The site on the ABC transporter domain of MacB, a macrolide export protein from Mannheimia succiniciproducens, poses a problem of mixed chemistry. Leucines and an isoleucine lie among acids, bases and amides, spread over helices and a loop. Covering nonpolar surface generally pays, but stripping water from the polar groups next door has a cost. The binder that has to balance the two is a 113-residue nanobody.

Target sequence: IEIKELNRYFGEGENTVHVLKNISVNIEKGDFVAIIGQSGSGKSTLMNIIGCLDTATSGSYKIDGKETNELTSDQLSDLRSQKFGFIFQRYNLLSALTAAENVALPAIYAGKSQSERLARAEELLKKLGLDGKEKNKPSELSGGQQQRVSIARALMNGGEIILADEPTGALDSHSGENVLEILRQLHSEGHTIIMVTHDKNIAASANRIIEIKDGEIIDDTQKHPVQNTVNNQSKAKSR

Starting nanobody: QVQLQESGGGLVQPGGSLRLSCAASGTPLSPLANGWYRQAPGKERELVASIFLGGETNYAESVEGRFTISRDNVKNTLYLQMNSLKPEDTAMYYCRDNWYGSWGQGTQVTVSS

In silico complex, binder last:
């Protein structure tokens, strides 16, 4: 991910708001990045542009060397579905669908058969401790369980880049710590994690912390990863 | 790749107790989701108990209150304490690392009346 001189405006005339102000940042494959800032800082707007849910007003955004403003609407939609998994504070689950059906939604747009989608969705739910809950609807799940369904959904198409907007913000401390540990495990397996939060304690889970204030990056601190995630997995031979 | 080996099965009288162990090797047992499953003769494999991050557990209704799942991350071992055993608990018991999707070979539990 390469972003240069990115700007985002909302509104028209006197009501125009310059939300992102000349943002330049690079995020590498396998990074765990926390974007921090207070409410109204622009952090969620930046995440939405990174996830191809919104477009910049000006500037450059490249992913894998490809300029995103040169892509067609169909190509951008394919990029969004194939590259990104999304985790939202309020889960964004469809109340009429079961847990497995919610998890499987992203693969409808990836062209998989229904049986393939449901089998993978059920396996993802097992990974996240929801074995036996596949047919439950969101109203039958706790907040922590709903967020784990949301995480499974984010992984449905691979989850190469995971974008998390306040992923613990609606959760108690116990359930929130579980979500952070899931993100750490996914990072250790090679996923790129980009997390938006206003809580510095949550941000400390990341390898890199980017602070945004009033639409500008004011700090960008890289930390050395803790070696708790690579316990000789590199010893596994190709099979 | 995690390799799983169950132990602790055997023959026990109704009302008795057994503790199953599942030792992981190669790669440590995932600290995320793990579980015990069982398959009785002529039946499909079913969930017995699962454990998730922070100690969240889930039990089949048929074993709730009698069985306890636990995990020792230092010893890299998953346990199933089975109390008040009944003849209907007779089955081959398997451990599974649900994060990696790896199964053990199974250990037989037989409760004779």

Numbering runs sequentially along each chain, not by an antibody scheme. All structures and outcomes here come from computation, and none from an assay. Each mutant is compared with its parent, the best design so far.

## Mutant 1: F52W

F52, in the binder's CDR2 loop, rests against the target's L128, G129, R148 and I182. What happens with the larger ring system of tryptophan?

Result: The change is predicted to weaken binding. The mutant cannot be placed on the target with confidence, so its contacts are unknown. The space may be too tight for an indole.

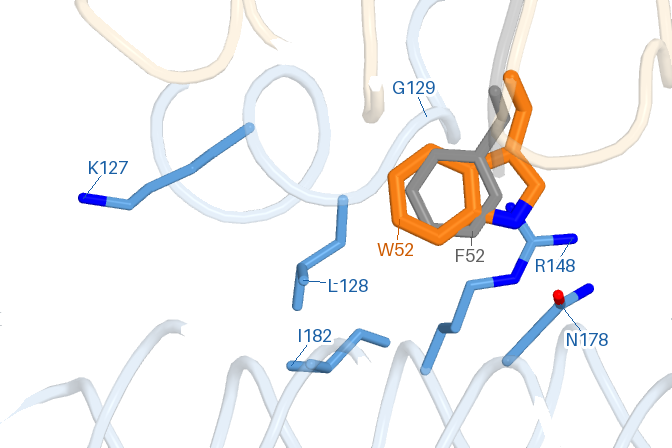
F52W near target L128, G129, R148 and I182, with the old side chain gray, the new one orange and target residues blue. The close-ups each come from a single predicted structure, whose polar contacts are dashed; the text counts only contacts that most of the models share.

## Mutant 2: F52D

Can a small, charged aspartate take over from the same phenylalanine, between target L128, G129, I182 and the positive R148?

Result: This mutant comes out far behind in the prediction, with no reliable binding geometry. Losing the ring and putting a charge beside nonpolar residues probably outweighs any attraction to R148.

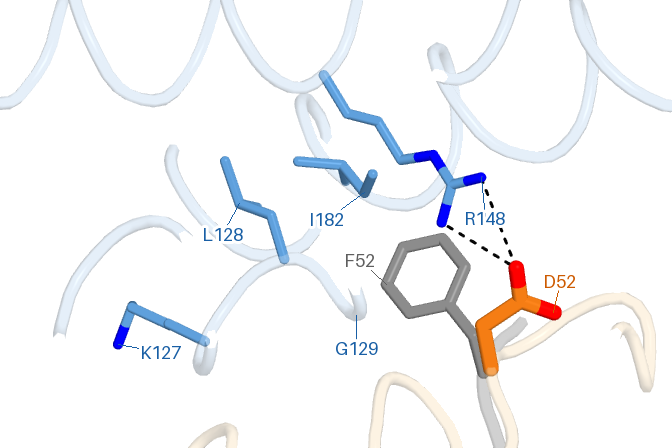
F52D beside target L128, G129, R148 and I182.

## Mutant 3: L53R, G55D and R96N

In CDR2, L53 touches target N178 and E181, with a backbone hydrogen bond to N178, while G55 has no lasting contact. In CDR3, R96 forms a salt bridge with target E123 but sits near the like charge of K126. What do arginine at 53, aspartate at 55 and asparagine at 96 do together?

Result: The predicted effect is positive, and this mutant becomes the parent. R53 hydrogen-bonds to target N178 and forms a salt bridge with E181. D55 and N96 hydrogen-bond to target H174 and K126, respectively. Elsewhere, binder Y37, F52 and W99 pick up contacts with target K126, N178 and L128, in that order. Better charge matching is a plausible reason, but no single change can take the credit.

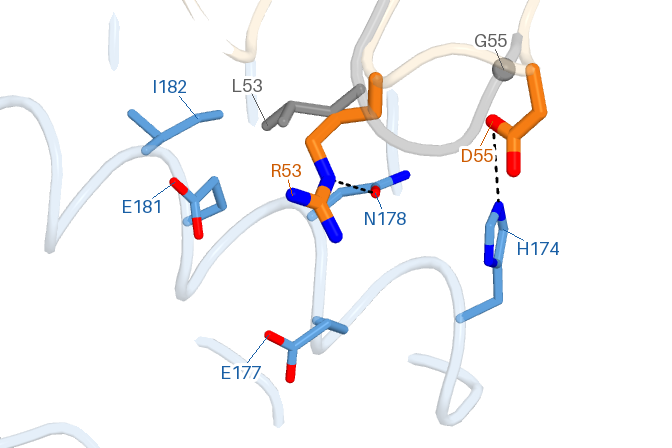
L53R and G55D with target H174, N178 and E181.

## Mutant 4: L32S

In this parent, L32 of CDR1 lies against target E181, I182 and Q185. Two of those are polar, so how does serine fare?

Result: Serine is predicted to be highly damaging, and no dependable complex emerges. It is probably too short and polar to cover this stretch of helix.

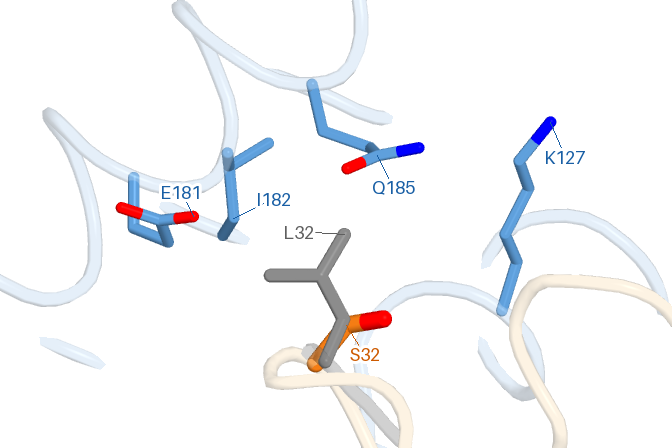
L32S facing target E181, I182 and Q185.

## Mutant 5: L32F

What if phenylalanine replaces that leucine against target E181, I182 and Q185?

Result: The change is predicted to strengthen binding and is carried forward. F32 meets the same residues, although binder W99 loses its backbone hydrogen bond to target K127. The broad ring likely gives better cover to I182 and the hydrocarbon stems of its polar neighbors.

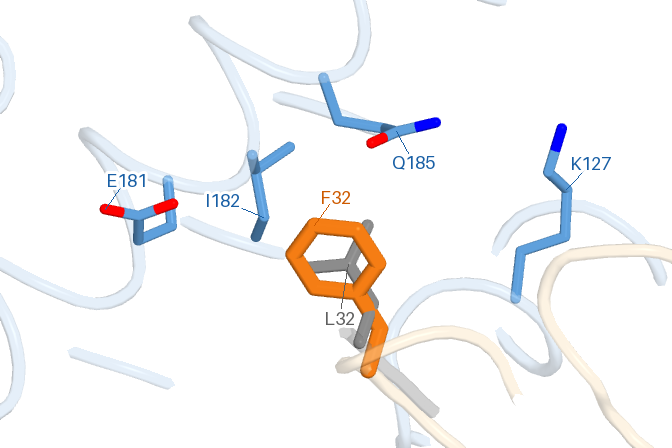
L32F alongside target E181, I182 and Q185.

## Mutant 6: N98H

N98 in the binder's CDR3 leans on target K126. How does histidine, which carries its hydrogen-bonding groups on a ring, compare?

Result: It is expected to hurt. H98 keeps the contact and adds a hydrogen bond to the K126 backbone, so the contacts do not explain the loss.

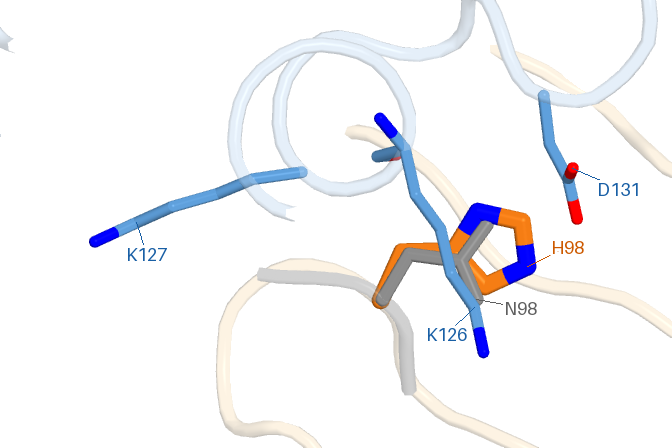
N98H with target K126, K127 and D131.

## Mutant 7: R53N

The parent's R53 hydrogen-bonds to target N178 and lies along both N178 and E181, though the earlier salt bridge no longer appears. What follows from shortening it to asparagine?

Result: The predicted effect is negative. N53 keeps the contact and hydrogen bond with N178 but no longer touches E181, suggesting that arginine's reach or charge is useful here.

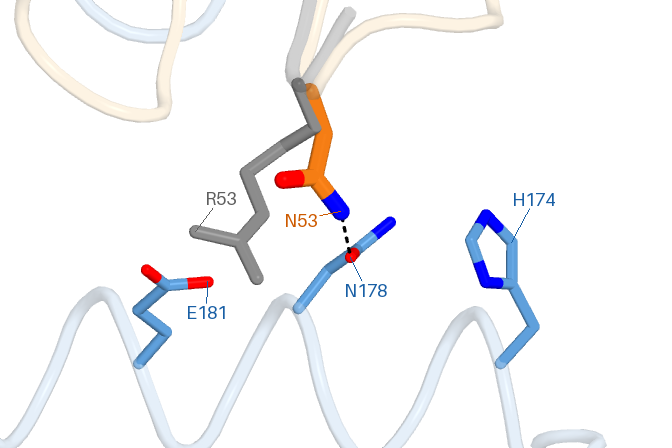
R53N near target H174, N178 and E181.

## Mutant 8: F32Y

Binder F32 covers target E181, I182 and Q185. Tyrosine adds only a hydroxyl to its ring. Does that matter?

Result: The change is predicted to weaken binding sharply. Y32 retains those neighbors and even hydrogen-bonds to Q185 and the backbone of E181, so the contacts alone give no explanation. Perhaps those bonds fail to repay the cost of taking the hydroxyl out of water and making room for it.

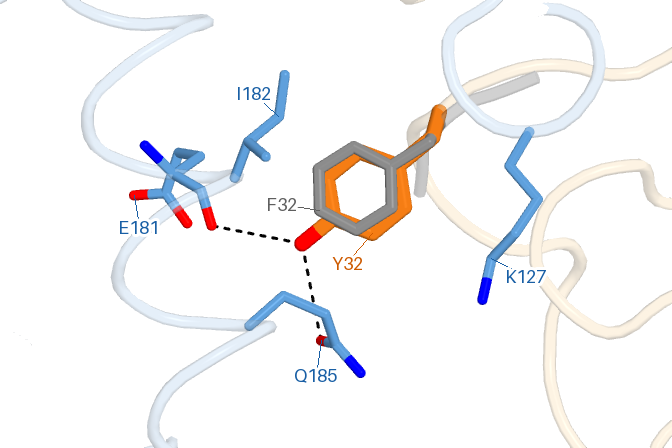
F32Y against target E181, I182 and Q185.

## Mutant 9: R53Y, N96Y and W99Q

Binder R53 contacts target N178 and E181, and N96 hydrogen-bonds to target K126. W99, in CDR3, spreads across target K127, L128, I182, Q185, L186 and E189, with a hydrogen bond to E189. What happens with tyrosines at 53 and 96 and glutamine at 99?

Result: The combination falls far behind the parent in the prediction, and its placement is uncertain. Losing the tryptophan's wide footprint is a reasonable suspect, but either tyrosine could also be responsible.

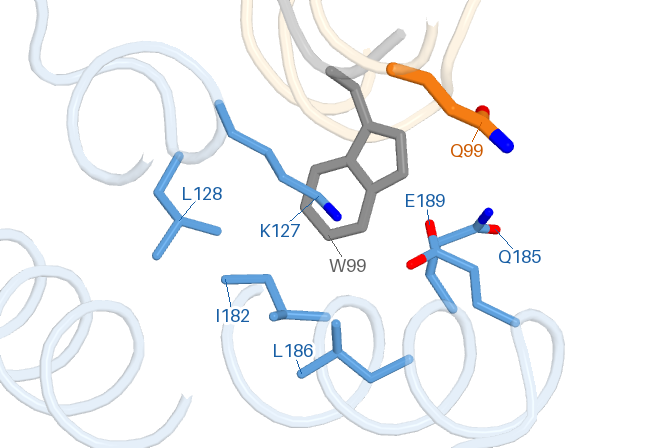
W99Q among target K127, L128, I182, Q185, L186 and E189.

## Mutant 10: N98W

Aromatic rings can stack against lysine side chains. How does tryptophan do in place of binder N98, which touches target K126?

Result: Tryptophan is predicted to be damaging. W98 still touches K126, but binder N96 loses its hydrogen bond to that lysine. The added bulk may disturb the local arrangement.

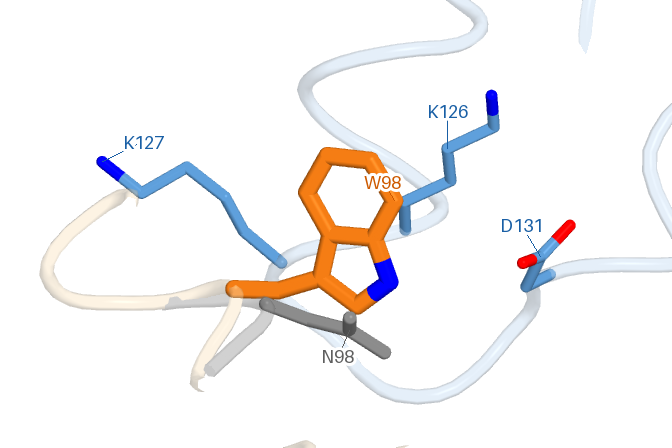
N98W beside target K126, K127 and D131.

## Mutant 11: D55I

D55 in CDR2 hydrogen-bonds to target H174. What is the effect of swapping it for a branched, nonpolar isoleucine?

Result: The swap is expected to hurt. I55 only grazes H174, and its side chain cannot form a hydrogen bond, which suggests that the polar pairing contributes.

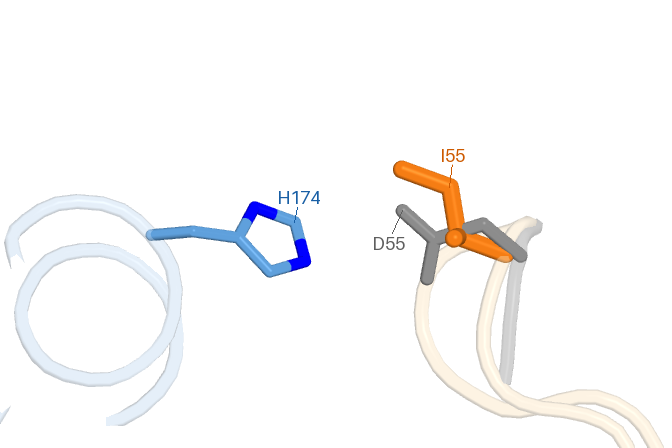
D55I next to target H174.

## Mutant 12: E56L

E56, also in CDR2, forms a salt bridge with target R148 and a hydrogen bond with Q145. Can leucine, similar in size but uncharged, serve here?

Result: The predicted effect is strongly negative, and the mutant has no trustworthy docking position. The likely cause is the missing carboxylate, which served both polar partners.

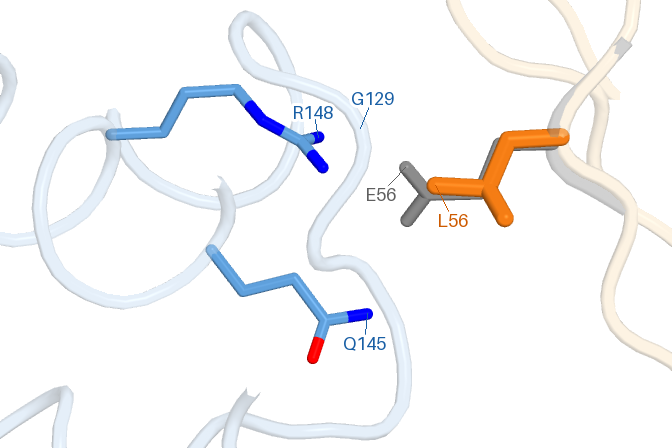
E56L, with the mutant laid onto the parent's pose, near target G129, Q145 and R148.

## Mutant 13: N98E

Binder N98 sits against a positive residue, target K126. What does a negative glutamate do there?

Result: It is expected to hurt badly. E98 touches K126 without forming a salt bridge, and it comes close to the target's negative D131. All three replacements at 98 are larger than asparagine, so crowding may be a shared problem, with repulsion adding to it here.

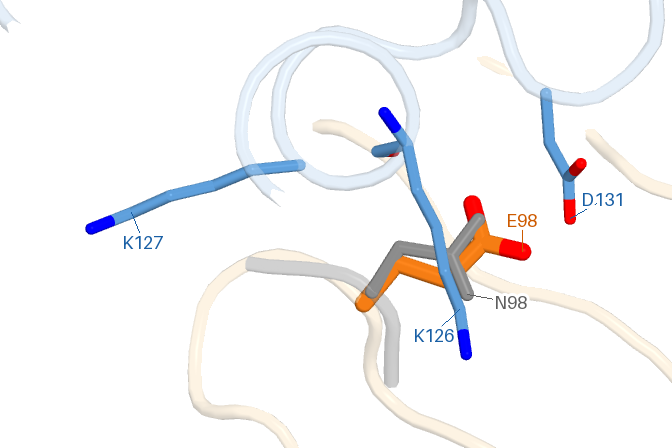
N98E near target K126, K127 and D131.

## Mutant 14: N34Q

N34, in the binder's CDR1, makes no persistent contact with the target. Does lengthening it by one methylene, to glutamine, make a difference?

Result: The change is predicted to be advantageous, and the mutant becomes the parent. Q34 has no persistent target contact either, so the interface offers no direct explanation. An effect on how the binder's loops sit is one possibility.

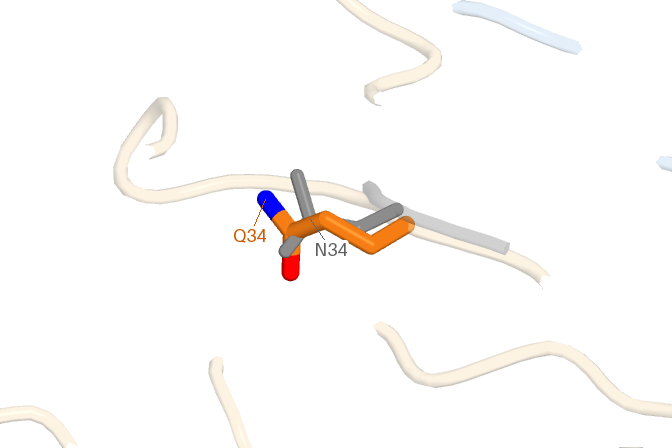
N34Q, with no target residue close enough to be drawn.

## Mutant 15: N58D

N58 in CDR2 hydrogen-bonds to the backbone of target D131. What about aspartate, which has nearly the same shape but carries a charge?

Result: Aspartate is predicted to be tolerated, finishing about level, and the parent keeps N58. D58 gives up the backbone bond for a salt bridge with target K133, apparently an even trade.

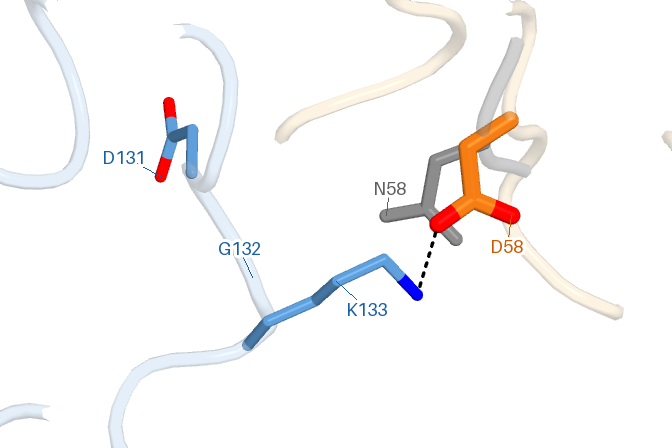
N58D with target D131, G132 and K133.

## The resulting design

The best design is mutant 14, which carries L32F, N34Q, L53R, G55D and R96N. It comes out far ahead of the starting nanobody in the prediction, and its interface is modelled with confidence.

Final sequence: QVQLQESGGGLVQPGGSLRLSCAASGTPLSPFAQGWYRQAPGKERELVASIFRGDETNYAESVEGRFTISRDNVKNTLYLQMNSLKPEDTAMYYCNDNWYGSWGQGTQVTVSS

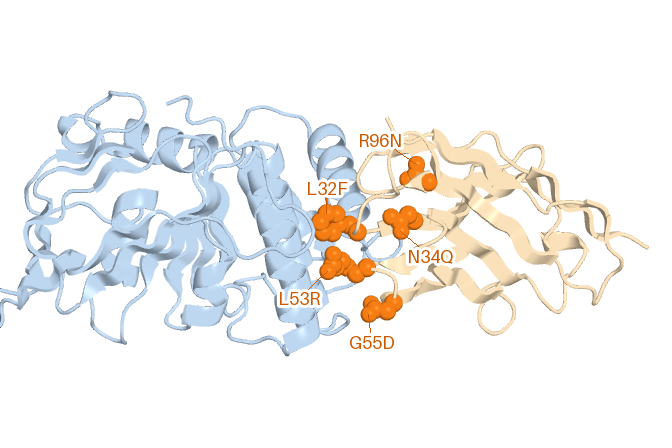
The whole final complex, with the target pale blue, the binder pale orange and side chains that differ from the start as orange spheres.

## What this target wants

The predictions favor well-fitted aromatic side chains over the site's nonpolar parts. Phenylalanine is preferred at binder position 32, against target E181, I182 and Q185, and at 52, against target L128, G129, R148 and N178. Binder W99 spans target K127, Q185, L186 and E189, though it is never changed alone.

Around these rings, the predictions favor matched polar groups: a long arginine at 53 for target N178 and E181, aspartate at 55 for H174, and glutamate at 56 for Q145 and R148. Small amides at 96 and 98 sit by target K126, with direct evidence of a preference only at 98. Framework residues Y37 and L47 meet target D131 but are untested. Position 58 accepts asparagine or aspartate, and glutamine is favored at 34 without steady contact.

The predictions argue against small polar residues at 32 and 52, and even against close relatives such as tyrosine at 32 or tryptophan at 52. They also disfavor a short amide at 53, nonpolar replacements for the acids at 55 and 56, and extra bulk or negative charge at 98. An added hydrogen bond is not enough to make a change favorable here, since the whole side chain appears to need to fit.